Interviewer: The target is an ArsC/Spx/MgsR family protein from Lactococcus garvieae: MIYIYCDKSDNRFQKSVVWLQDHKLDFSIINPRSITTDLIFQALRVSENGFDDLLIPFEKMSSEKKEIYQFFCDDSMPVSTLLSVLRYTPMLMKSPMIFDDKNLMTGFDEYEIRKFLPRAYRELTRFR

The starting binder is a nanobody, numbered sequentially along its chain: QVQLVESGGGLVQAGGSLRLSCAASGYTFDIALMGWFRQAPGKEREGVAAMFNDGDKKLYADSVKGRFTISRDKGKNTVYLQMDSLKPEDTATYYCAALGFGDDPAIYLHWGQGTQVTVSS

A model of the two together, with the target as the first chain:
């Protein structure tokens, strides 16, 4: 199952949805109310760099987000604690976030999103 | 309109206690967490304690662990901060914060106007 997390319906989110629909891929949309610690953990498991792939870079956070981050997030926390924190402070995560059981993409990139295509589909398109 | 009203601040001697309360009203979104931040003159605002809507999970700043206790009334959007063994360095304006989930915007963050806590030697 492909999941798309977003906290705003912006241009990158819309491009992602259109692309998946055009390629006839099933997906589920997740918002701040419906995201769960299990879904955040699924994204974490397929990330290359752990929480650094999920979180807005600190230097790019607004001052309010920095205050929330500095209080709620600590590198010494157990993973389960940080997942619970992020469940209730989702503004600290990148949006859109697109993932399945193998891959993670944050934002929209027309070349990177192709990794969600089935292997067979990718092999067929190579002969063009 | 969403309002967060803090109360319970005041002047107290070192070693004393205060209980702050924060009542949320006028909201049209689901409150996901409530908490307390504080700001002393000339310093940045810092987190003190927070309580998540998930099973009474609580978070405390290291500087207040064992001295402060956050709690809430079930069925009400009111959070309390019991502050025991107060120290002069706890002197600050204490702000209530509430984070909620809605439809537009999907995430709401609101702050109260603050209540003054002054701890004298």
């Amino acid at each position: 199952m492909i999941y798309i997390y977003c906290d705003k319906s912006d241009n990158r989110f819309q491009k992602s949805v259109v692309w998946l629909q055009d390629h006839k891929l099933d997906f589920s949309i997740i918002n701040p109310r419906s995201i769960t610690t299990d879904l955040i953990f699924q994204a974490l498991r397929v990330s290359e760099n752990g929480f650094d792939d999920l979180l807005i870079p600190f230097e790019k956070m607004s001052s309010e987000k920095k205050e929330i981050y500095q209080f709620f997030c600590d590198d010494s926390m157990p993973v389960s604690t940080l997942l619970s924190v992020l469940r209730y402070t989702p503004m600290l995560m990148k949006s859109p976030m697109i993932f399945d059981d193998k891959n993670l993409m944050t934002g929209f990139d027309e070349y990177e999103i192709r990794k969600f295509l089935p292997r067979a589909y990718r092999e067929l398109t190579r002969f063009r | 309109q969403v309002q967060l009203v803090e109360s319970g601040g005041g002047l107290v001697q070192a070693g004393g206690s205060l209980r702050l309360s924060c009542a949320a009203s006028g909201y049209t979104f689901d409150i996901a967490l409530m908490g307390w931040f504080r700001q002393a003159p000339g310093k940045e605002r810092e987190g003190v304690a927070a309580m998540f809507n998930d099973g009474d999970k609580k978070l405390y700043a290291d500087s207040v662990k064992g001295r402060f206790t956050i709690s809430r009334d079930k069925g009400k959007n009111t959070v309390y901060l019991q502050m025991d063994s107060l120290k002069p360095e706890d002197t600050a304006t204490y702000y209530c914060a509430a984070l909620g989930f809605g439809d537009d915007p999907a995430i709401y963050l609101h702050w109260g106007q603050g209540t003054q806590v002054t701890v004298s030697s």

Where does it sit?

Designer: Across target helices bearing E64, E67, F71, F72, Y88 and M91, with its CDR3 reaching loop residues D7, P32 and R33. All structures and binding outcomes here are model predictions, not measurements. Each candidate is compared with the parent sequence, the best design so far.

Interviewer: What does the binder substitution P105G do in CDR3?

Designer: It is expected to enhance affinity, and is carried forward. Proline has no steady contact, whereas glycine forms a backbone-to-backbone hydrogen bond with target R33, although binder F101 loses its own bond there. Glycine's flexibility and free amide plausibly allow the new pairing.

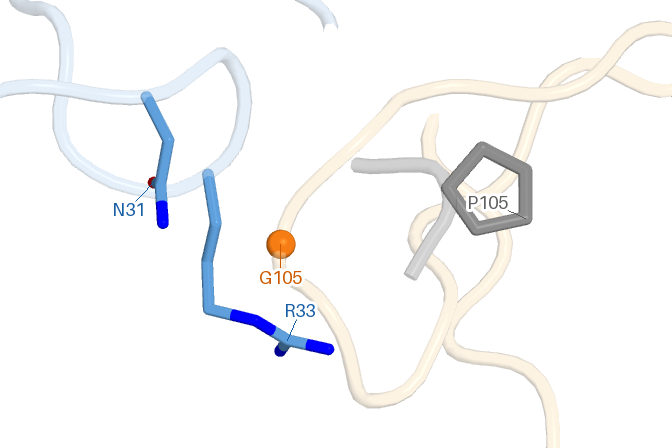
P105G near target N31 and R33, with the old binder overlaid on the new pose: old side chain gray, new orange, target blue. Dashes in these pictures mark polar contacts in a single prediction; only those that persist from model to model count as bonds in the text.

Interviewer: And D54E in CDR2, with D103E and I107Q in CDR3?

Designer: Together they are expected to enhance affinity, so all join the parent sequence. Position 54 still grazes target Y88, and 103 makes no steady contact either way. Q107 keeps isoleucine's packing on target P32, P90 and M91, adds T89, and hydrogen-bonds to the backbone of Y88 and M91, while its own backbone bonds to D7. Glutamine is the likeliest contributor, but this candidate doesn't isolate it.

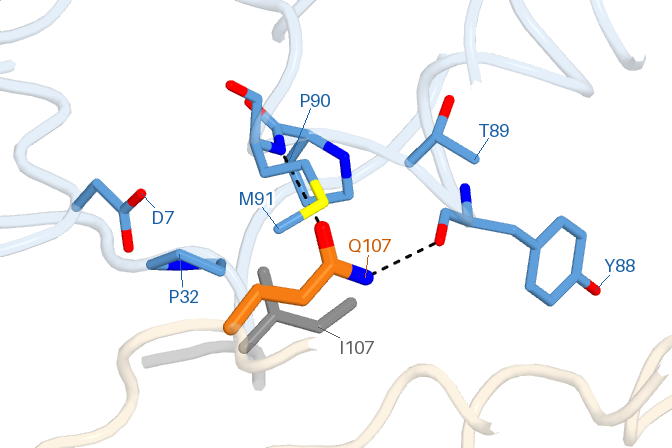
I107Q among target D7, P32 and Y88 through M91.

Interviewer: What about F52I in CDR2?

Designer: Predicted affinity is about the same, so the parent sequence stays. Phenylalanine rests against target F72 and Y88, and isoleucine reaches only Y88. Binder A50 gains contact with target F71, perhaps compensating.

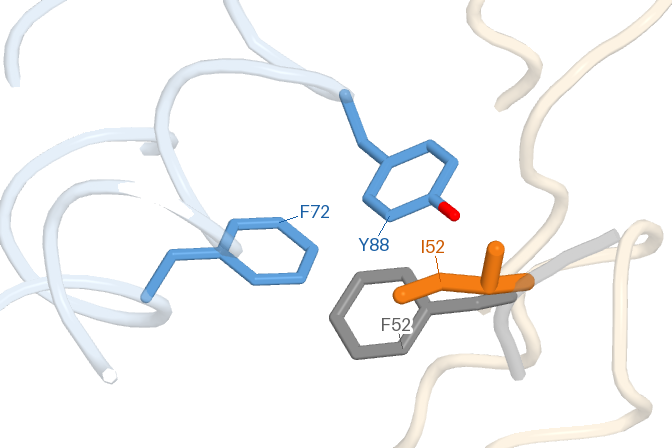
F52I beside target F72 and Y88.

Interviewer: K57L, in the same loop?

Designer: That is expected to reduce affinity. Lysine brushes target S84, and leucine only skims T81, S84 and V85, which explains little. Farther away, binder G105 and Q107 lose their backbone bonds to target R33 and D7.

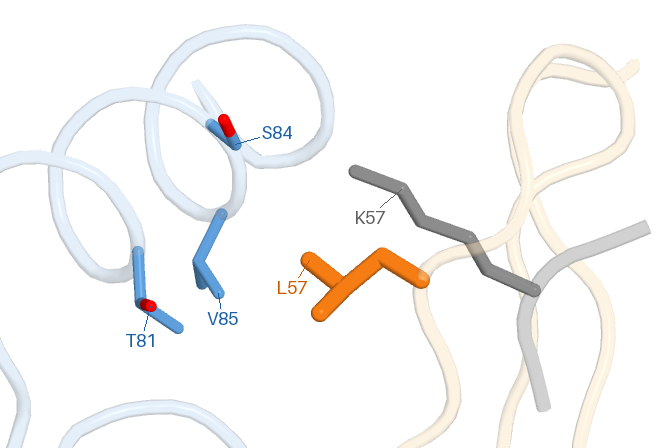
K57L near target T81, S84 and V85.

Interviewer: How does A106D fare in CDR3?

Designer: It is expected to reduce affinity sharply. Alanine lies against target D7. Aspartate touches target K8 but brings a negative charge close to D7, and the backbone bonds from binder G105 and Q107 disappear. Repulsion may be unsettling the loop.

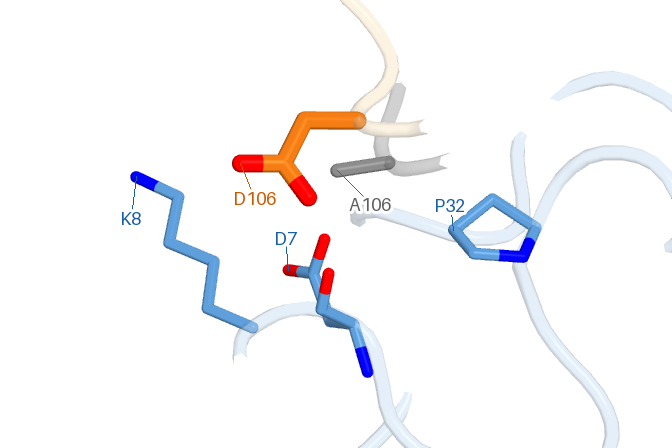
A106D with target D7, K8 and P32.

Interviewer: And L33R in CDR1?

Designer: Expect reduced affinity. Leucine packs against target F72. Arginine leaves that ring, contacts target Y88 and bonds to its backbone, but approaches the positive R87. Lost hydrophobic contact and charge repulsion probably outweigh the new bond.

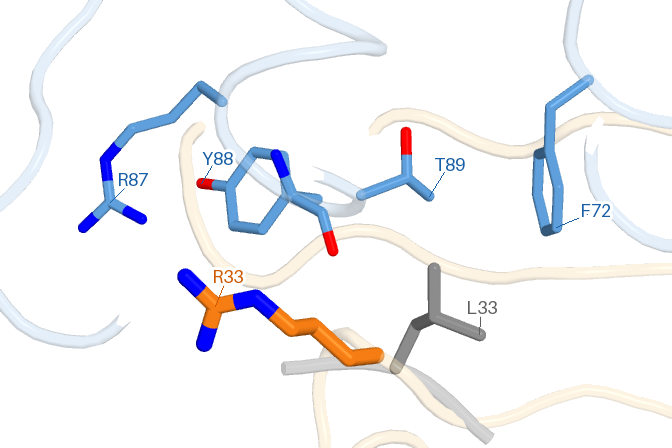
L33R among target F72, R87, Y88 and T89.

Interviewer: What happens with Y108S in CDR3?

Designer: The substitution is expected to reduce affinity. Tyrosine leans on target K8, while little serine finds no lasting partner. Neighbouring Q107 also loses hold of target D7 and P32, so tyrosine may help position it.

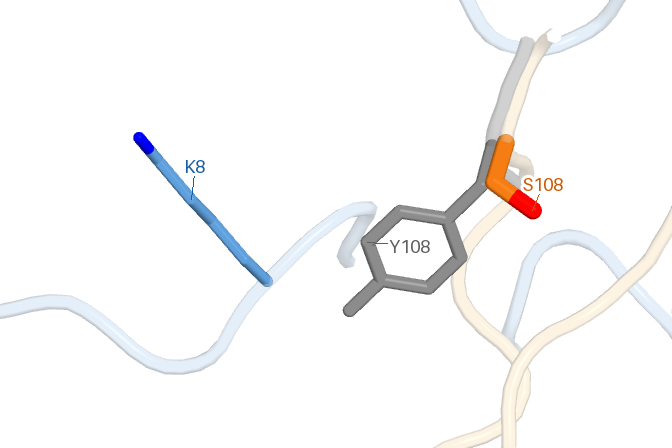
Y108S beside target K8.

Interviewer: E54I, back in CDR2?

Designer: It is expected to leave affinity essentially unchanged, and isn't kept. Both side chains merely graze target Y88, suggesting that this position tolerates quite different chemistry.

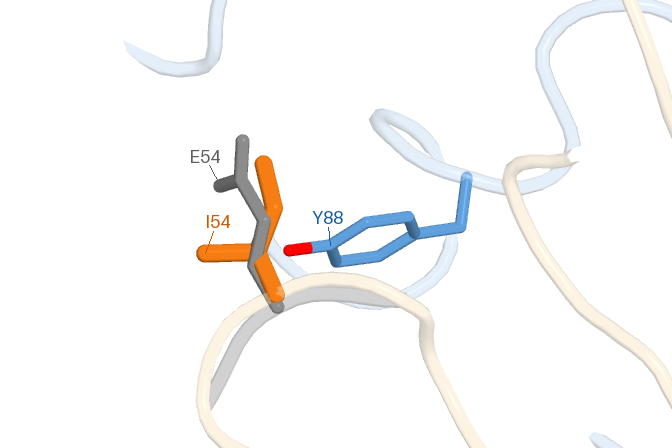
E54I beside target Y88.

Interviewer: What about A50L, also in CDR2?

Designer: Predicted affinity falls. Alanine touches target F72, and leucine touches F71 too. However, binder L33 loses F72 and G105 loses its bond to target R33. The added bulk may shift the nanobody's seating.

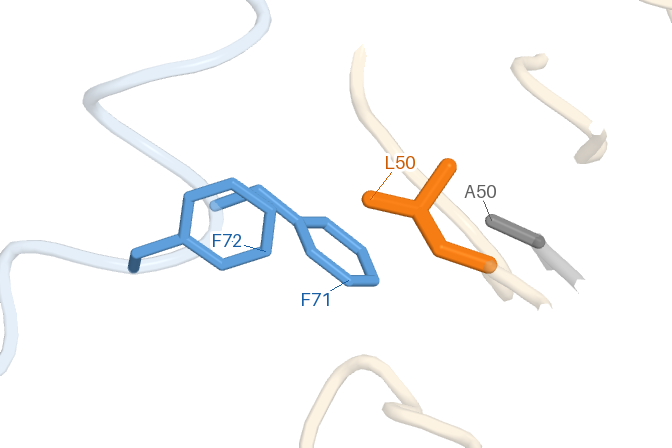
A50L against target F71 and F72.

Interviewer: And G105I in CDR3?

Designer: A large reduction in affinity is expected. Glycine pairs with the backbone of target R33, but with isoleucine no reliable binding pose emerges, so its contacts can't be read. A branched side chain may not fit this turn.

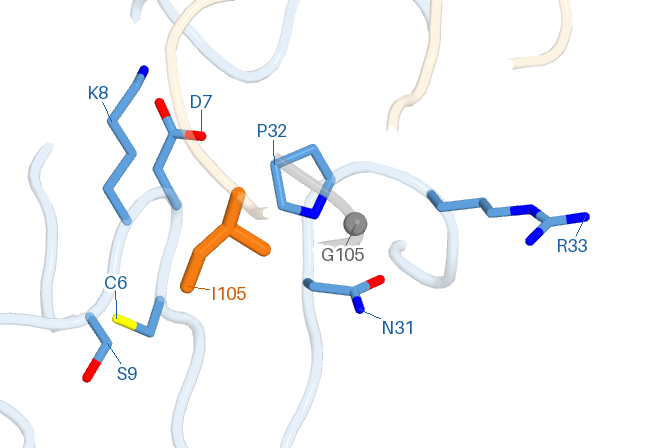
G105I overlaid on the earlier design's pose, near target C6 through S9 and N31 through R33.

Interviewer: Suppose D30L, E54D and F101L come together, one in each CDR?

Designer: They are expected to reduce affinity greatly. L30 forfeits aspartate's salt bridge with target R33, while D54 settles against target Y88. L101 keeps phenylalanine's contacts with target P32 and R33 and adds P90, yet the G105 and Q107 backbone bonds vanish. The lost salt bridge and ring are both suspects.

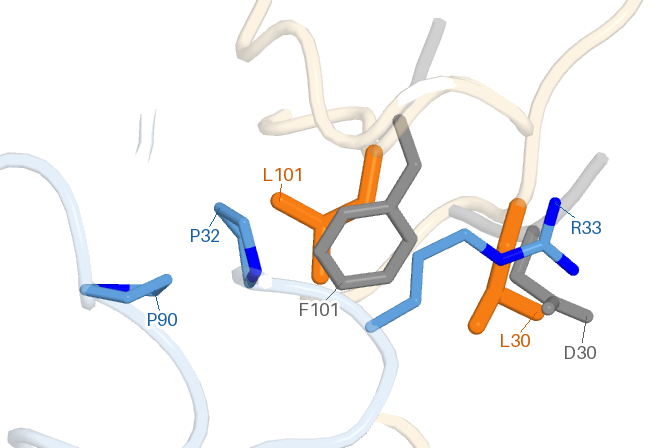
F101L and D30L with target P32, R33 and P90.

Interviewer: Q107Y in CDR3?

Designer: Predicted affinity drops steeply. Tyrosine retains only target P32, giving up glutamine's hydrogen bonds and its packing on target T89, P90 and M91. This spot seems to suit a slender amide that can satisfy backbone groups.

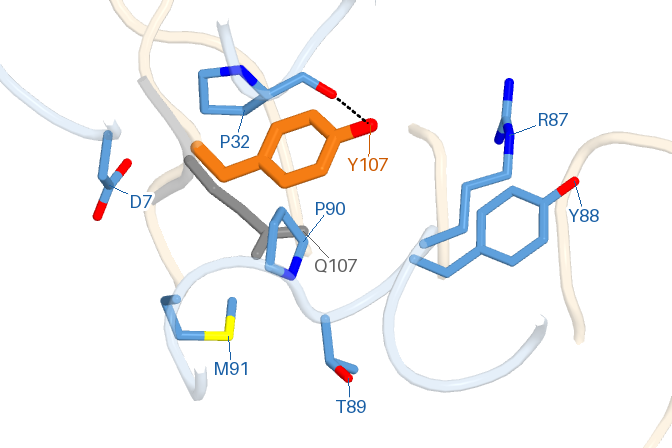
Q107Y among target D7, P32 and R87 through M91.

Interviewer: What does L33I do in CDR1?

Designer: It is expected to enhance affinity, and enters the parent sequence. Leucine contacts target F72, whereas isoleucine spans F72 and Y88. Binder G102 also gains a backbone bond to target R33. Branching closer to the backbone apparently fits these rings better.

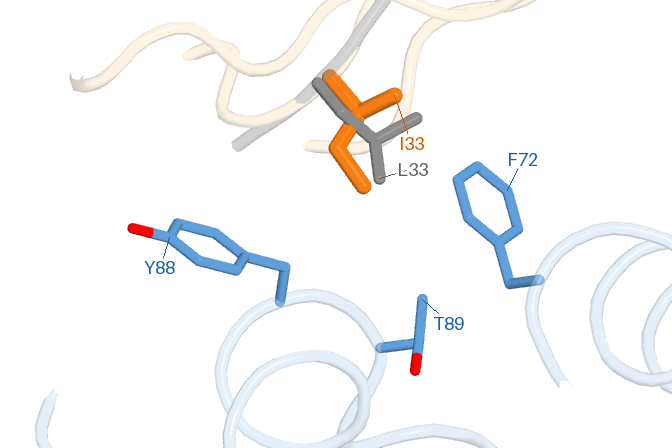
L33I with target F72, Y88 and T89.

Interviewer: And L59T in CDR2, with D104H and Y108R in CDR3?

Designer: The combination is expected to reduce affinity. T59 still touches target F71 and F72, though with less hydrophobic surface. Position 104 goes from brushing target N31 to a backbone bond with it. R108 loses tyrosine's contact with target K8, and Q107 slips from D7 and P32. No single substitution can be blamed.

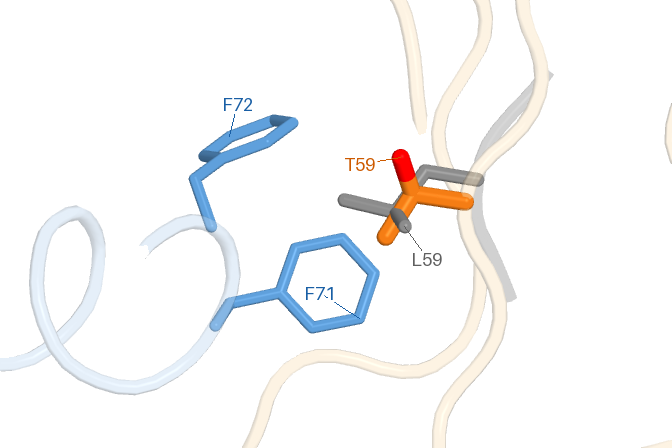
L59T against target F71 and F72.

Interviewer: How about F101M in CDR3?

Designer: Expect it to reduce affinity substantially. Methionine keeps target P32 and R33, adding P90 and a backbone bond to R33. Elsewhere, binder F37 and R45 lose packing on target E67, and F52 leaves F72. The rigid ring may help orient the whole nanobody.

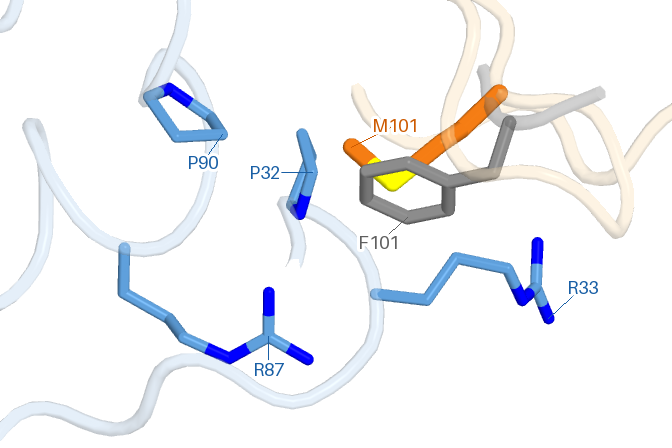
F101M among target P32, R33, R87 and P90.

Interviewer: What of A32Q in CDR1, with D56E and K57L in CDR2?

Designer: Affinity is predicted to fall markedly. Position 32 only skims target Y88 before and after, and the others make no steady contact, so local contacts don't explain it. Binder F37 does lose target F71, and Q107 loses D7 and P32.

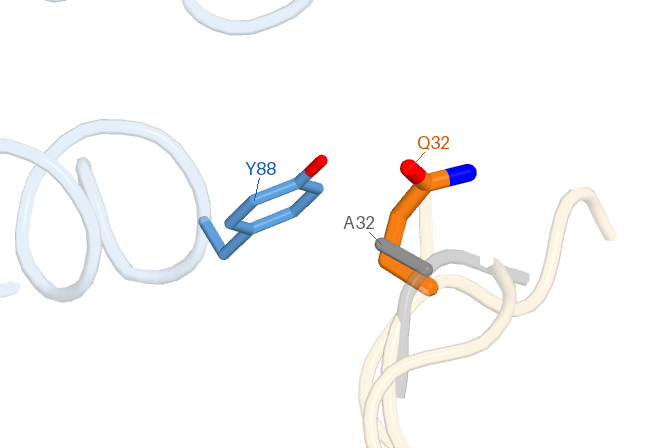
A32Q beside target Y88.

Interviewer: Y108E in CDR3?

Designer: Little change in affinity is expected, and the parent sequence stands. Glutamate gives up the contact with target K8, and Q107 loses its D7 bond but keeps P32. Tyrosine therefore seems replaceable. Attraction to the positive K8 might compensate in a way serine cannot, though no salt bridge appears.

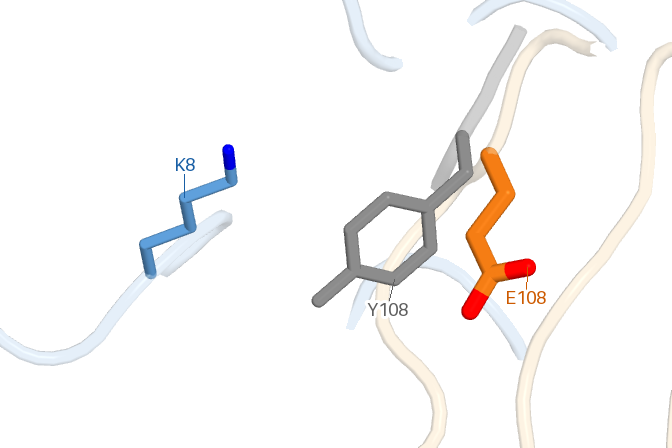
Y108E near target K8.

Interviewer: And A106D on the current parent sequence?

Designer: It is again expected to reduce affinity sharply. Here alanine rests on target K8, and aspartate holds no steady contact. Binder Y108 loses K8, and Q107 loses target D7 and P32. Both aspartate candidates suggest that this charged side chain disturbs the loop.

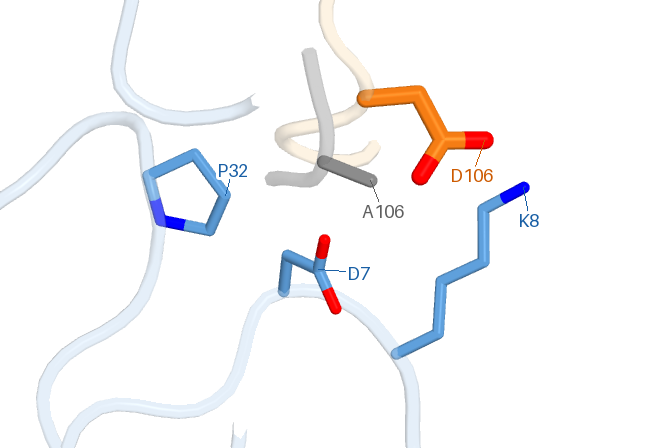
A106D near target D7, K8 and P32.

Interviewer: Which design comes out best overall?

Designer: The one carrying L33I, D54E, D103E, P105G and I107Q. It is expected to enhance affinity greatly over the start, and its interface is confidently predicted: QVQLVESGGGLVQAGGSLRLSCAASGYTFDIAIMGWFRQAPGKEREGVAAMFNEGDKKLYADSVKGRFTISRDKGKNTVYLQMDSLKPEDTATYYCAALGFGEDGAQYLHWGQGTQVTVSS

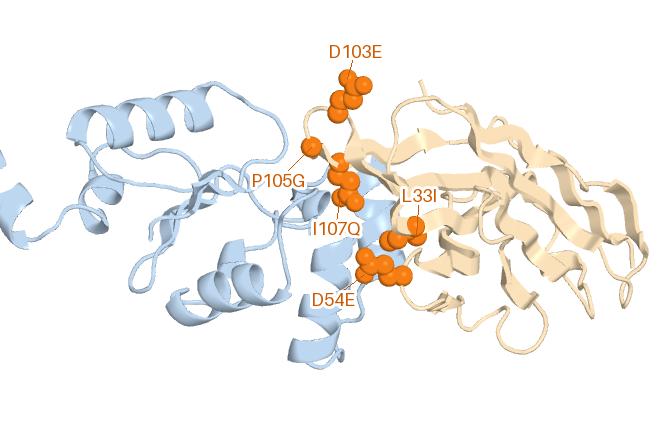
The final complex, target pale blue and binder pale orange, with side chains that differ from the start as orange spheres.

Interviewer: So what does this target want from a binder?

Designer: The predictions favor well-fitted hydrophobic side chains over target F71, F72 and Y88: binder I33, F37, L59, a small A50, and phenylalanine or isoleucine at 52. In CDR3 they favor an aromatic F101 on target P32 and R33, glycine at 105 for backbone pairing, a small uncharged A106, and Q107 bonding to the backbone of target Y88 and M91.

Polar contacts persist from binder D30, R45 and W111 to target R33, E67 and E64, respectively, though none is tested alone. Position 54 looks tolerant, and 108 accepts tyrosine or glutamate.

The predictions disfavor aspartate at binder position 106, arginine at 33, leucine at 57, serine at 108, extra bulk at 50, 105 or 107, and losing the ring at 101. Added local contact tends not to pay when it loosens the grip elsewhere.